TusD is a sulfurtransferase from Gammaproteobacteria. The site considered here, approached by an antibody Fv, brings the target's N-terminus together with a helix, loop and strand near its C-terminus.

Target sequence: MKLRYCLLVTGPAYGTQQASAAYQFALALLAAGHQLDSIFFYREGVLNGNQLSAPASDEFDLVRAWQRLAVDNQVALNVCVAAALRRGVIDGDEARNQGGEFANLQSGFALTGLGSLAEASLTCDRLVQF

Starting Fv: VH: QVQLQESGPGLVKPSETLSLTCTVSGFSVIGNYLHWVRQAPGKGLEWLGVIYDDVITYYNTPFTSRLTISVDTSKNQFSLKLSSVTAADTAVYYCARAELRALDHWGQGTLVTVSS VL: EIVLTQSPDFQSVTPKEKVTITCRASQSVDEYLHWYQQKPDQSPKLLIKHASYLESGIPSRFSGSGSGTDFTLTINSLEAEDAATYYCQQQYSALYTFGQGTKLEIK

Structure prediction before any mutation:
């Protein structure tokens, strides 16, 4: 039975296992023939969308890995806008609002409200939190 | 054993609020998708809406201004309120639980008649 | 809104015959379609989920098939207890919709 998944990621890209566990789970569910509609990044999880984050030399480059997974599998990467702004992750619109020219949101991610998570919970078969 | 049971007044006057409660057993109202469906006499099934985890709701379009679905975790119940009712709201009302978005358990239904 | 159209609206059937009911969706719902049985004065009962997966406790004479827009419920040797109204329902979108129903009566 093919199921539709949404993932909720609350841990940062580096320094913990939460986001890397979510990434491994995403690969496994796709390999099993299930559908991954979206990933919602909340709280510290918004840091997975920070293109300025650099892994240690022996660390997996998870920020780029998310982008690659999304492109290859047509997965929406949704970042909570309030949590992102609070943690200094901004897109082009927000950079202009703050008087700057540079955004640090990694390509392939989008700032969204909690309404996107609510919608995903109503359209997916399983919502899994990390 | 999973069970759902509707309760509430069988007669409601026009323009008033229809209020129903679903009492559940064998599972928690938290962490489950809980639905209301109705059926006018001699007609088909009409989906009204869903609540998940007492905060996430989605209502069928004709009902968005009149319908409220809520949860009472202390009583393990969820409820329906439909305001400004007319004779068109006369129906059997069912509560149901969804598993993988299929309505796998239904209450036995309660007839609500809207009449002066 | 995804409209589901069932055919036929009504059918008089003989025991032990094979019965086929169809459901057509106004747009693709992939495999995200369910079938319910409702006997007179009873609540609906889930028969088939995800187009073809038989719900636990449902007799094997019931089967479902289809994907996209065209779906079929089949009863392979009708029994008298199968006299009921049958509904398809899609869950592809957050807005659940039901077909108008197909009533089967025993002749």
């Amino acid at each position: 039975m093919k199921l539709r998944y949404c993932l909720l990621v609350t841990g940062p890209a580096y320094g913990t296992q939460q986001a890397s566990a979510a990434y491994q789970f995403a690969l496994a569910l796709l390999a099993a023939g299930h559908q991954l509609d979206s990933i919602f990044f909340y709280r510290e999880g918004v840091l997975n969308g920070n293109q300025l984050s650099a892994p240690a030399s022996d660390e997996f480059d998870l920020v780029r890995a998310w982008q690659r997974l999304a492109v290859d599998n047509q997965v929406a990467l949704n970042v909570c806008v309030a949590a992102a702004l609070r943690r200094g992750v901004i897109d082009g619109d927000e950079a202009r609002n703050q008087g700057g020219e540079f955004a640090n949101l990694q390509s392939g991610f989008a700032l969204t409200g909690l309404g996107s998570l609510a919608e995903a919970s109503l359209t997916c078969d399983r919502l899994v939190q990390f | 054993q999973v069970q759902l049971q509707e309760s509430g007044p069988g007669l409601v006057k026009p323009s008033e609020t229809l209020s129903l409660t679903c009492t559940v057993s064998g599972f928690s109202v938290i962490g489950n998708y809980l639905h209301w469906v109705r059926q006018a006499p001699g007609k088909g099934l009409e989906w009204l809406g869903v609540i998940y985890d007492d905060v996430i709701t989605y209502y069928n379009t004709p009902f968005t201004s009149r319908l409220t679905i809520s949860v009472d975790t202390s009583k393990n119940q969820f409820s329906l309120k439909l305001s400004s009712v007319t004779a068109a709201d006369t129906a059997v009302y069912y509560c149901a639980r969804a598993e993988l978005r299929a309505l796998d358990h239904w209450g036995q239904g309660t007839l609500v008649t809207v009449s002066s | 809104e995804i409209v589901l159209t069932q055919s036929p609206d009504f059918q008089s059937v003989t025991p032990k015959e094979k019965v086929t009911i169809t459901c057509r969706a106004s747009q693709s719902v992939d495999e995200y379609l369910h079938w319910y049985q409702q006997k007179p004065d009873q609540s609906p009962k889930l028969l088939i989920k995800h187009a073809s997966y038989l719900e636990s406790g449902i007799p094997s004479r019931f089967s479902g098939s289809g994907s996209g827009t065209d779906f079929t419920l089949t009863i392979n040797s009708l029994e008298a207890e199968d006299a009921a109204t049958y509904y398809c329902q899609q869950q592809y979108s957050a807005l659940y919709t039901f077909g108008q129903g197909t009533k089967l009566e025993i002749k």

Numbering runs sequentially along each chain. Every structure and binding outcome below was computed, and none was measured. Each variant was made from the reference, meaning the best design up to that point.

## Variant 1: heavy-chain R101I

Heavy-chain Arg101, in CDR-H3, hydrogen-bonded to the backbone of target Leu122 and lay against target Thr123 and Asp125, near the like-charged target Arg4. For predicted binding, R101I was harmful. No reliable pose emerged, but losing arginine's polar contacts may have outweighed any relief from charge repulsion.

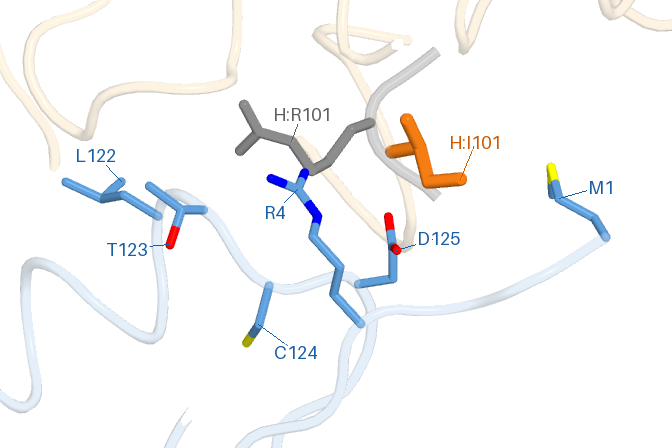
Heavy-chain R101I, with the old side chain gray, the new one orange, and target residues including Arg4, Leu122 and Asp125 blue. These views use one predicted model apiece and draw its polar contacts as dashes; only those that persist from model to model count as bonds in the text.

## Variant 2: light-chain Y53D and A94W

Light-chain Tyr53 (CDR-L2) rested on target Met1 and hydrogen-bonded to its backbone, while light-chain Ala94 (CDR-L3) touched target Leu122. This variant was predicted to bind far worse. Its placement was uncertain, and either lost aromatic packing or crowding by tryptophan could have been responsible.

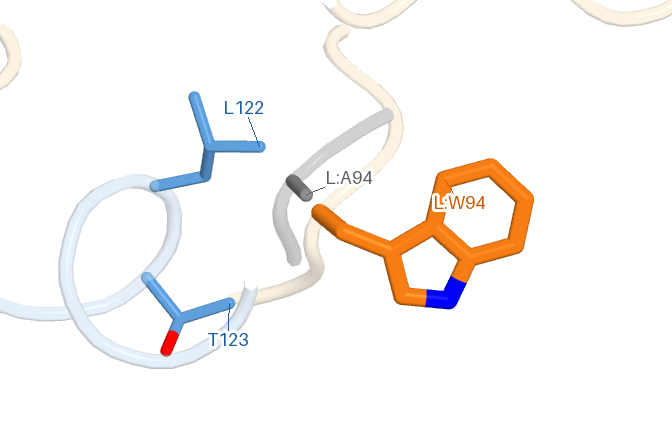
Light-chain A94W laid onto the reference pose, beside target Leu122 and Thr123.

## Variant 3: light-chain Y92H

Light-chain Tyr92, in CDR-L3, hydrogen-bonded to target Arg4 through its own backbone. The prediction for Y92H: essentially no change in binding, so the reference stayed.

The histidine only grazed target Thr123. Light-chain Tyr32 and Lys49 left target Arg4 and Met1, respectively, while heavy-chain Tyr33 gained target Leu122 and Leu127, and heavy-chain Val50 also reached that Leu122. These gains and losses may have cancelled.

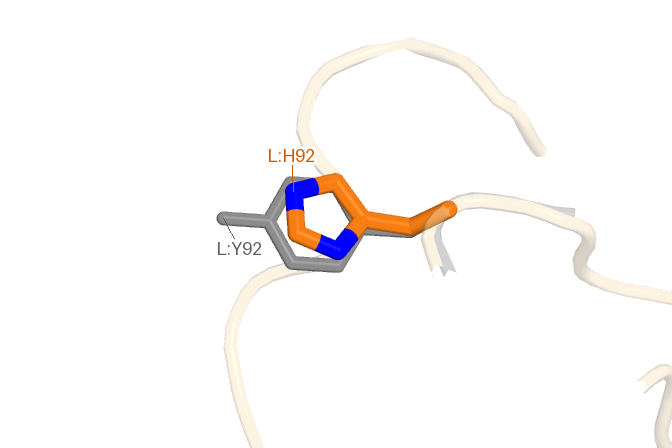
Light-chain Y92H, with the reference laid onto the new pose and no target residue near enough to draw.

## Variant 4: heavy-chain Y58W

Heavy-chain Tyr58, in CDR-H2, leaned against target Leu122. Y58W weakened predicted affinity. There was no dependable pose to inspect, although the larger indole may have fitted poorly against the helix.

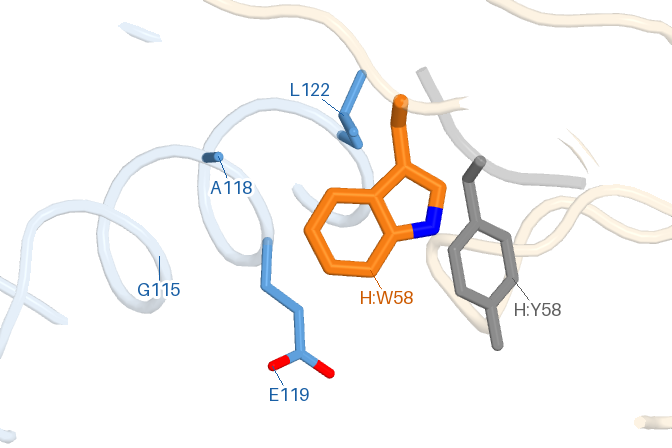
Heavy-chain Y58W near target Ala118, Glu119 and Leu122.

## Variant 5: heavy-chain Y33N, light-chain Y32Q and H50R

Heavy-chain Tyr33 (CDR-H1) contacted target Ser121 and hydrogen-bonded to its backbone. Light-chain Tyr32 (CDR-L1) and His50 (CDR-L2) met target Arg4 and Met1, respectively. With these substitutions in place, the binder fell far below the reference in predicted binding. Its contacts were unresolved. Replacing three rings with polar side chains plausibly cost packing, but no single substitution could be blamed.

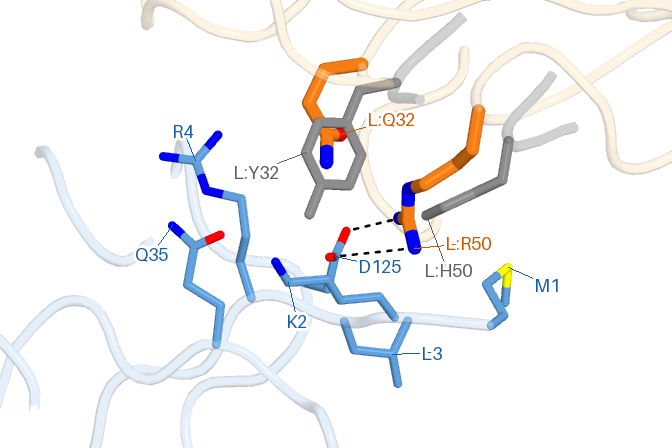
Light-chain H50R and Y32Q near target Met1, Leu3, Arg4 and Asp125.

## Variant 6: light-chain Q91W

Light-chain Gln91, in CDR-L3, hydrogen-bonded to target Arg4 through both backbone and side chain. Q91W was detrimental to computed binding and gave no convincing pose. Tryptophan's bulk may have been hard to accommodate here.

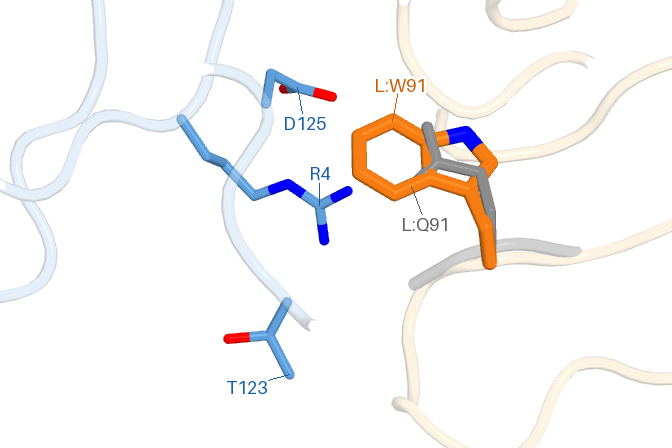
Light-chain Q91W laid onto the reference pose, with target Arg4, Thr123 and Asp125.

## Variant 7: heavy-chain Y58F, light-chain Y32V and A94Y

Heavy-chain Tyr58 and light-chain Ala94 both touched target Leu122, and light-chain Tyr32 lay against target Arg4. This variant was expected to bind worse, and it could not be placed reliably. Crowding at light-chain position 94 was again possible, though the other substitutions confounded that reading.

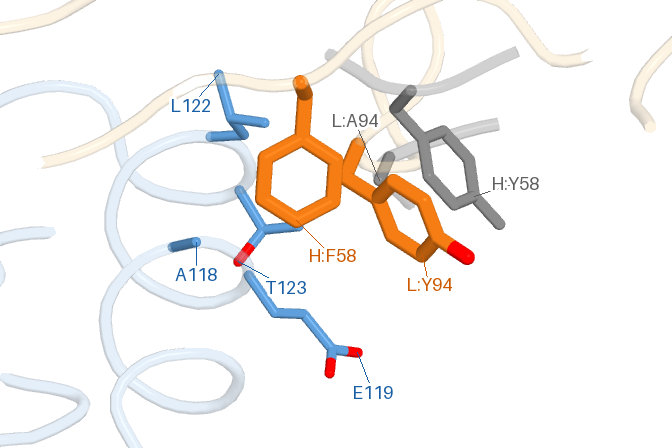
Light-chain A94Y and heavy-chain Y58F near target Ala118, Glu119, Leu122 and Thr123.

## Variant 8: heavy-chain I56V, light-chain Y53F and Y92E

Heavy-chain Ile56 (CDR-H2) covered target Ala118 and Leu122, while light-chain Tyr53 and Tyr92 hydrogen-bonded to target Met1 and Arg4, respectively. The computed result: a worse binder, leaving the starting Fv as the reference. Without a trustworthy pose, the shorter side chain, missing hydroxyl and added charge all remained possible causes.

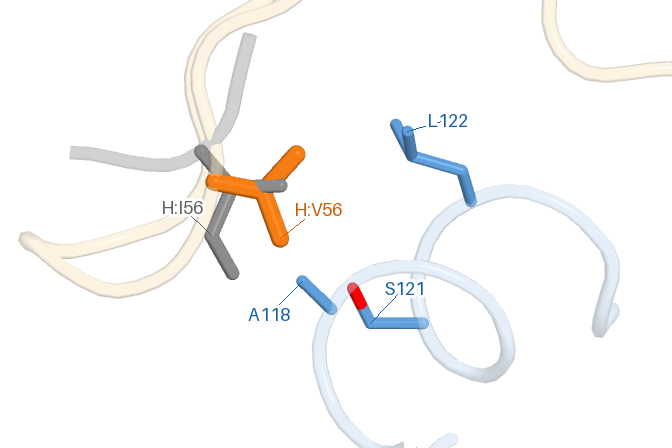
Heavy-chain I56V beside target Ala118, Ser121 and Leu122.

## Variant 9: heavy-chain Y33F, light-chain Y96R

Heavy-chain Tyr33 hydrogen-bonded to the backbone of target Ser121, whereas light-chain Tyr96 (CDR-L3) had no consistent target contact. The pair greatly improved predicted affinity, and this variant became the reference.

Heavy-chain Phe33 gave up the hydrogen bond but nestled against target Ser121, Leu122 and Leu127. Light-chain Arg96 contacted target Leu122 and hydrogen-bonded to its backbone. Heavy-chain Val50 reached target Leu122, heavy-chain Tyr52 met target Leu127, and heavy-chain Asp54 formed a salt bridge with target Arg43.

Phenylalanine probably suited the leucine-rich surface, and arginine could satisfy a carbonyl exposed near the helix end. Neither substitution was tested alone.

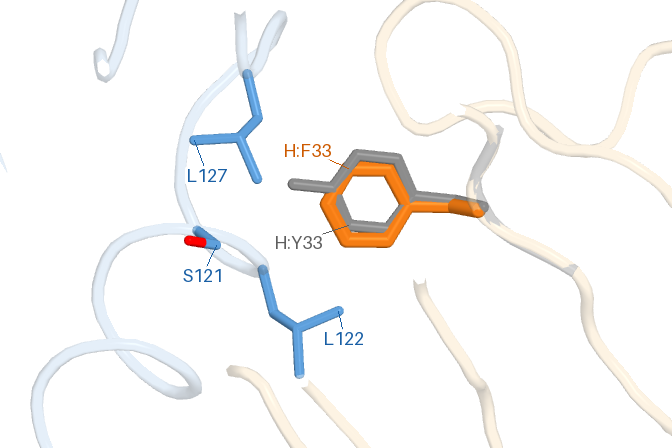
Heavy-chain Y33F, with the earlier binder laid onto the new pose, beside target Ser121, Leu122 and Leu127.

## Variant 10: heavy-chain Y52W

Heavy-chain Tyr52, in CDR-H2, touched target Leu127. With Y52W in place, the binder outperformed the reference in the predictions and replaced it.

The tryptophan spanned target Leu8, Leu127 and Gln129. Broader coverage of these strand residues likely outweighed the loss of a hydrogen bond that heavy-chain Arg101 had been making to the backbone of target Cys124.

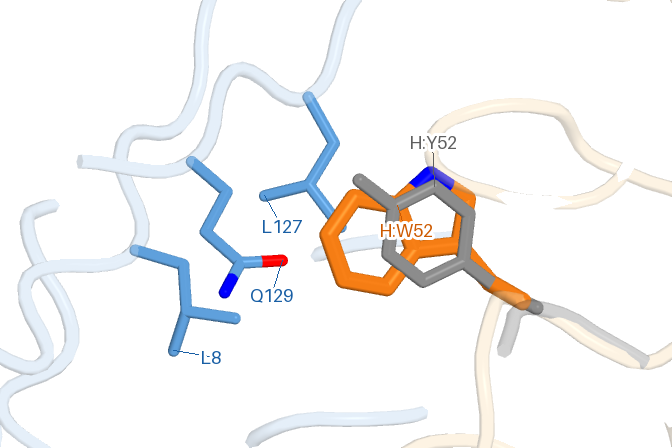
Heavy-chain Y52W with target Leu8, Leu127 and Gln129.

## Variant 11: heavy-chain D53S and V55I, light-chain R96K

In CDR-H2, heavy-chain Asp53 brushed target Gln129 and heavy-chain Val55 rested on target Tyr42. Light-chain Arg96 held target Leu122. For modelled binding, the combination was beneficial, and all three substitutions were carried forward.

Heavy-chain Ser53 made no lasting contact, heavy-chain Ile55 skimmed target Leu8, Tyr42, Arg43, Leu117 and Gln129, and light-chain Lys96 preserved arginine's contacts. Heavy-chain Arg101 regained its bond to target Cys124, while heavy-chain Asp54 lost its salt bridge. These mixed changes did not clearly explain the gain.

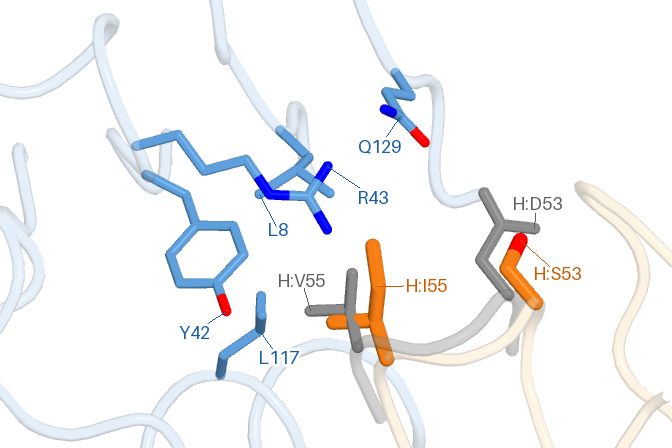
Heavy-chain V55I and D53S near target Leu8, Tyr42, Arg43, Leu117 and Gln129.

## Variant 12: light-chain Y53L and Y92F

By now, light-chain Tyr53 simply lay against target Met1, and light-chain Tyr92 scarcely reached target Thr123. This variant was predicted to bind about equally and was not kept. Both replacements preserved those contacts, and heavy-chain Tyr58 gained contact with target Glu119. Neither lost hydroxyl appeared important in this pose.

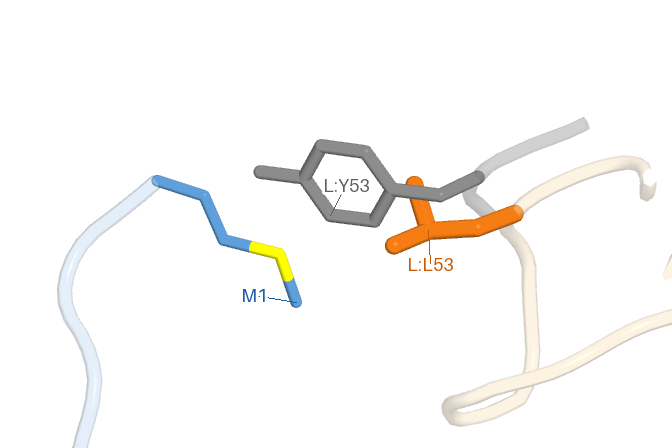
Light-chain Y53L beside target Met1.

## Variant 13: heavy-chain I56Q, light-chain Y92I and A94S

Heavy-chain Ile56 sat against target Leu117 and Ala118, light-chain Tyr92 grazed target Thr123, and light-chain Ala94 met target Glu119 and Leu122. The prediction: a far worse binder, with no settled pose. Putting polar groups against the largely hydrophobic helix face was a plausible cause, though individual effects could not be separated.

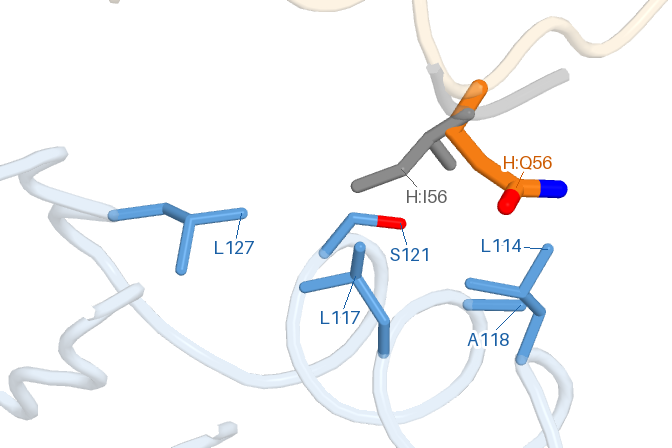
Heavy-chain I56Q near target Leu114, Leu117, Ala118, Ser121 and Leu127.

## Variant 14: light-chain Q91T, Y92H and K96R

Light-chain Gln91 and Tyr92 made only glancing contact with target Leu122 and Thr123, respectively, while light-chain Lys96 hydrogen-bonded to the backbone of target Leu122. Together, the substitutions improved predicted affinity and were kept.

Each new residue made much the same contacts as its predecessor, and heavy-chain Tyr58 picked up target Glu119. That contact had also appeared in variant 12 without benefit, so the reason for the improvement remained unclear.

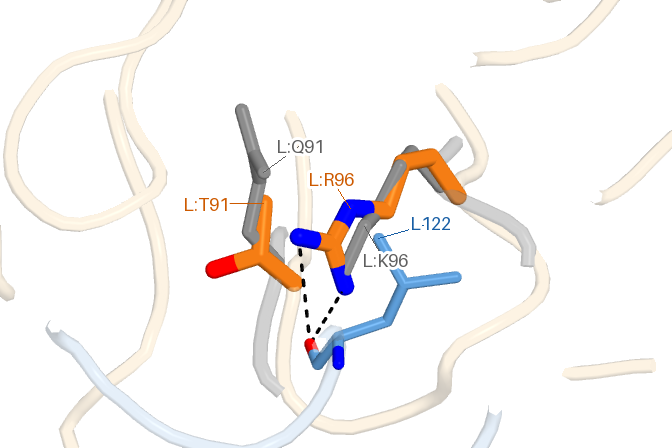
Light-chain K96R and Q91T beside target Leu122.

## The resulting design

Variant 14 was the best overall and was predicted to bind far better than the start. It carried heavy-chain Y33F, Y52W, D53S and V55I, plus light-chain Q91T, Y92H and Y96R.

Final Fv: VH: QVQLQESGPGLVKPSETLSLTCTVSGFSVIGNFLHWVRQAPGKGLEWLGVIWSDIITYYNTPFTSRLTISVDTSKNQFSLKLSSVTAADTAVYYCARAELRALDHWGQGTLVTVSS VL: EIVLTQSPDFQSVTPKEKVTITCRASQSVDEYLHWYQQKPDQSPKLLIKHASYLESGIPSRFSGSGSGTDFTLTINSLEAEDAATYYCQQTHSALRTFGQGTKLEIK

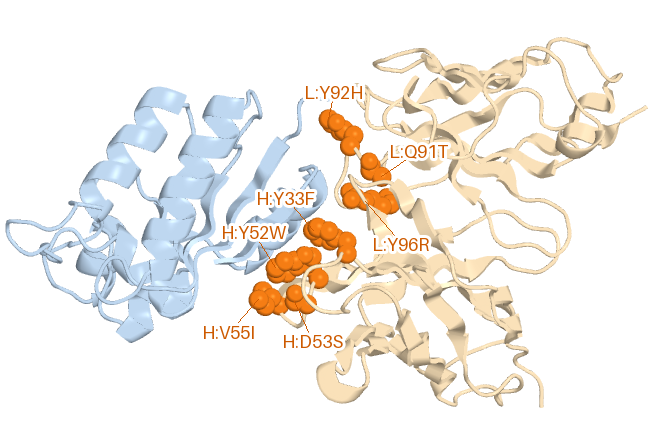
The whole final complex, with the target pale blue, the binder pale orange, and side chains that differ from the start as orange spheres.

The predictions favored hydrophobic coverage of the target's helix and neighboring strands. In the confidently modelled final interface, heavy-chain Phe33, Val50 and Tyr58 and light-chain Ala94 surrounded target Leu122. Heavy-chain Ile56 covered target Leu117 and Ala118, and the large ring of heavy-chain Trp52 extended over the strands.

The favored designs also placed positive side chains near the helix end. Either arginine or lysine at light-chain position 96 bonded to the target backbone, as did heavy-chain Arg101, which also paired with target Asp125. Heavy-chain Glu99 formed a salt bridge with target Arg126, and heavy-chain Leu100 lay against target Leu3 and Arg126. Light-chain positions 53 and 92 accepted some variation.

The predictions argued against isoleucine at heavy-chain position 101 and tryptophan at heavy-chain position 58 or light-chain position 91. Less certainly, because those substitutions came in combinations, they favored keeping light-chain position 94 small and nonpolar and avoiding polar amides at heavy-chain positions 33 and 56.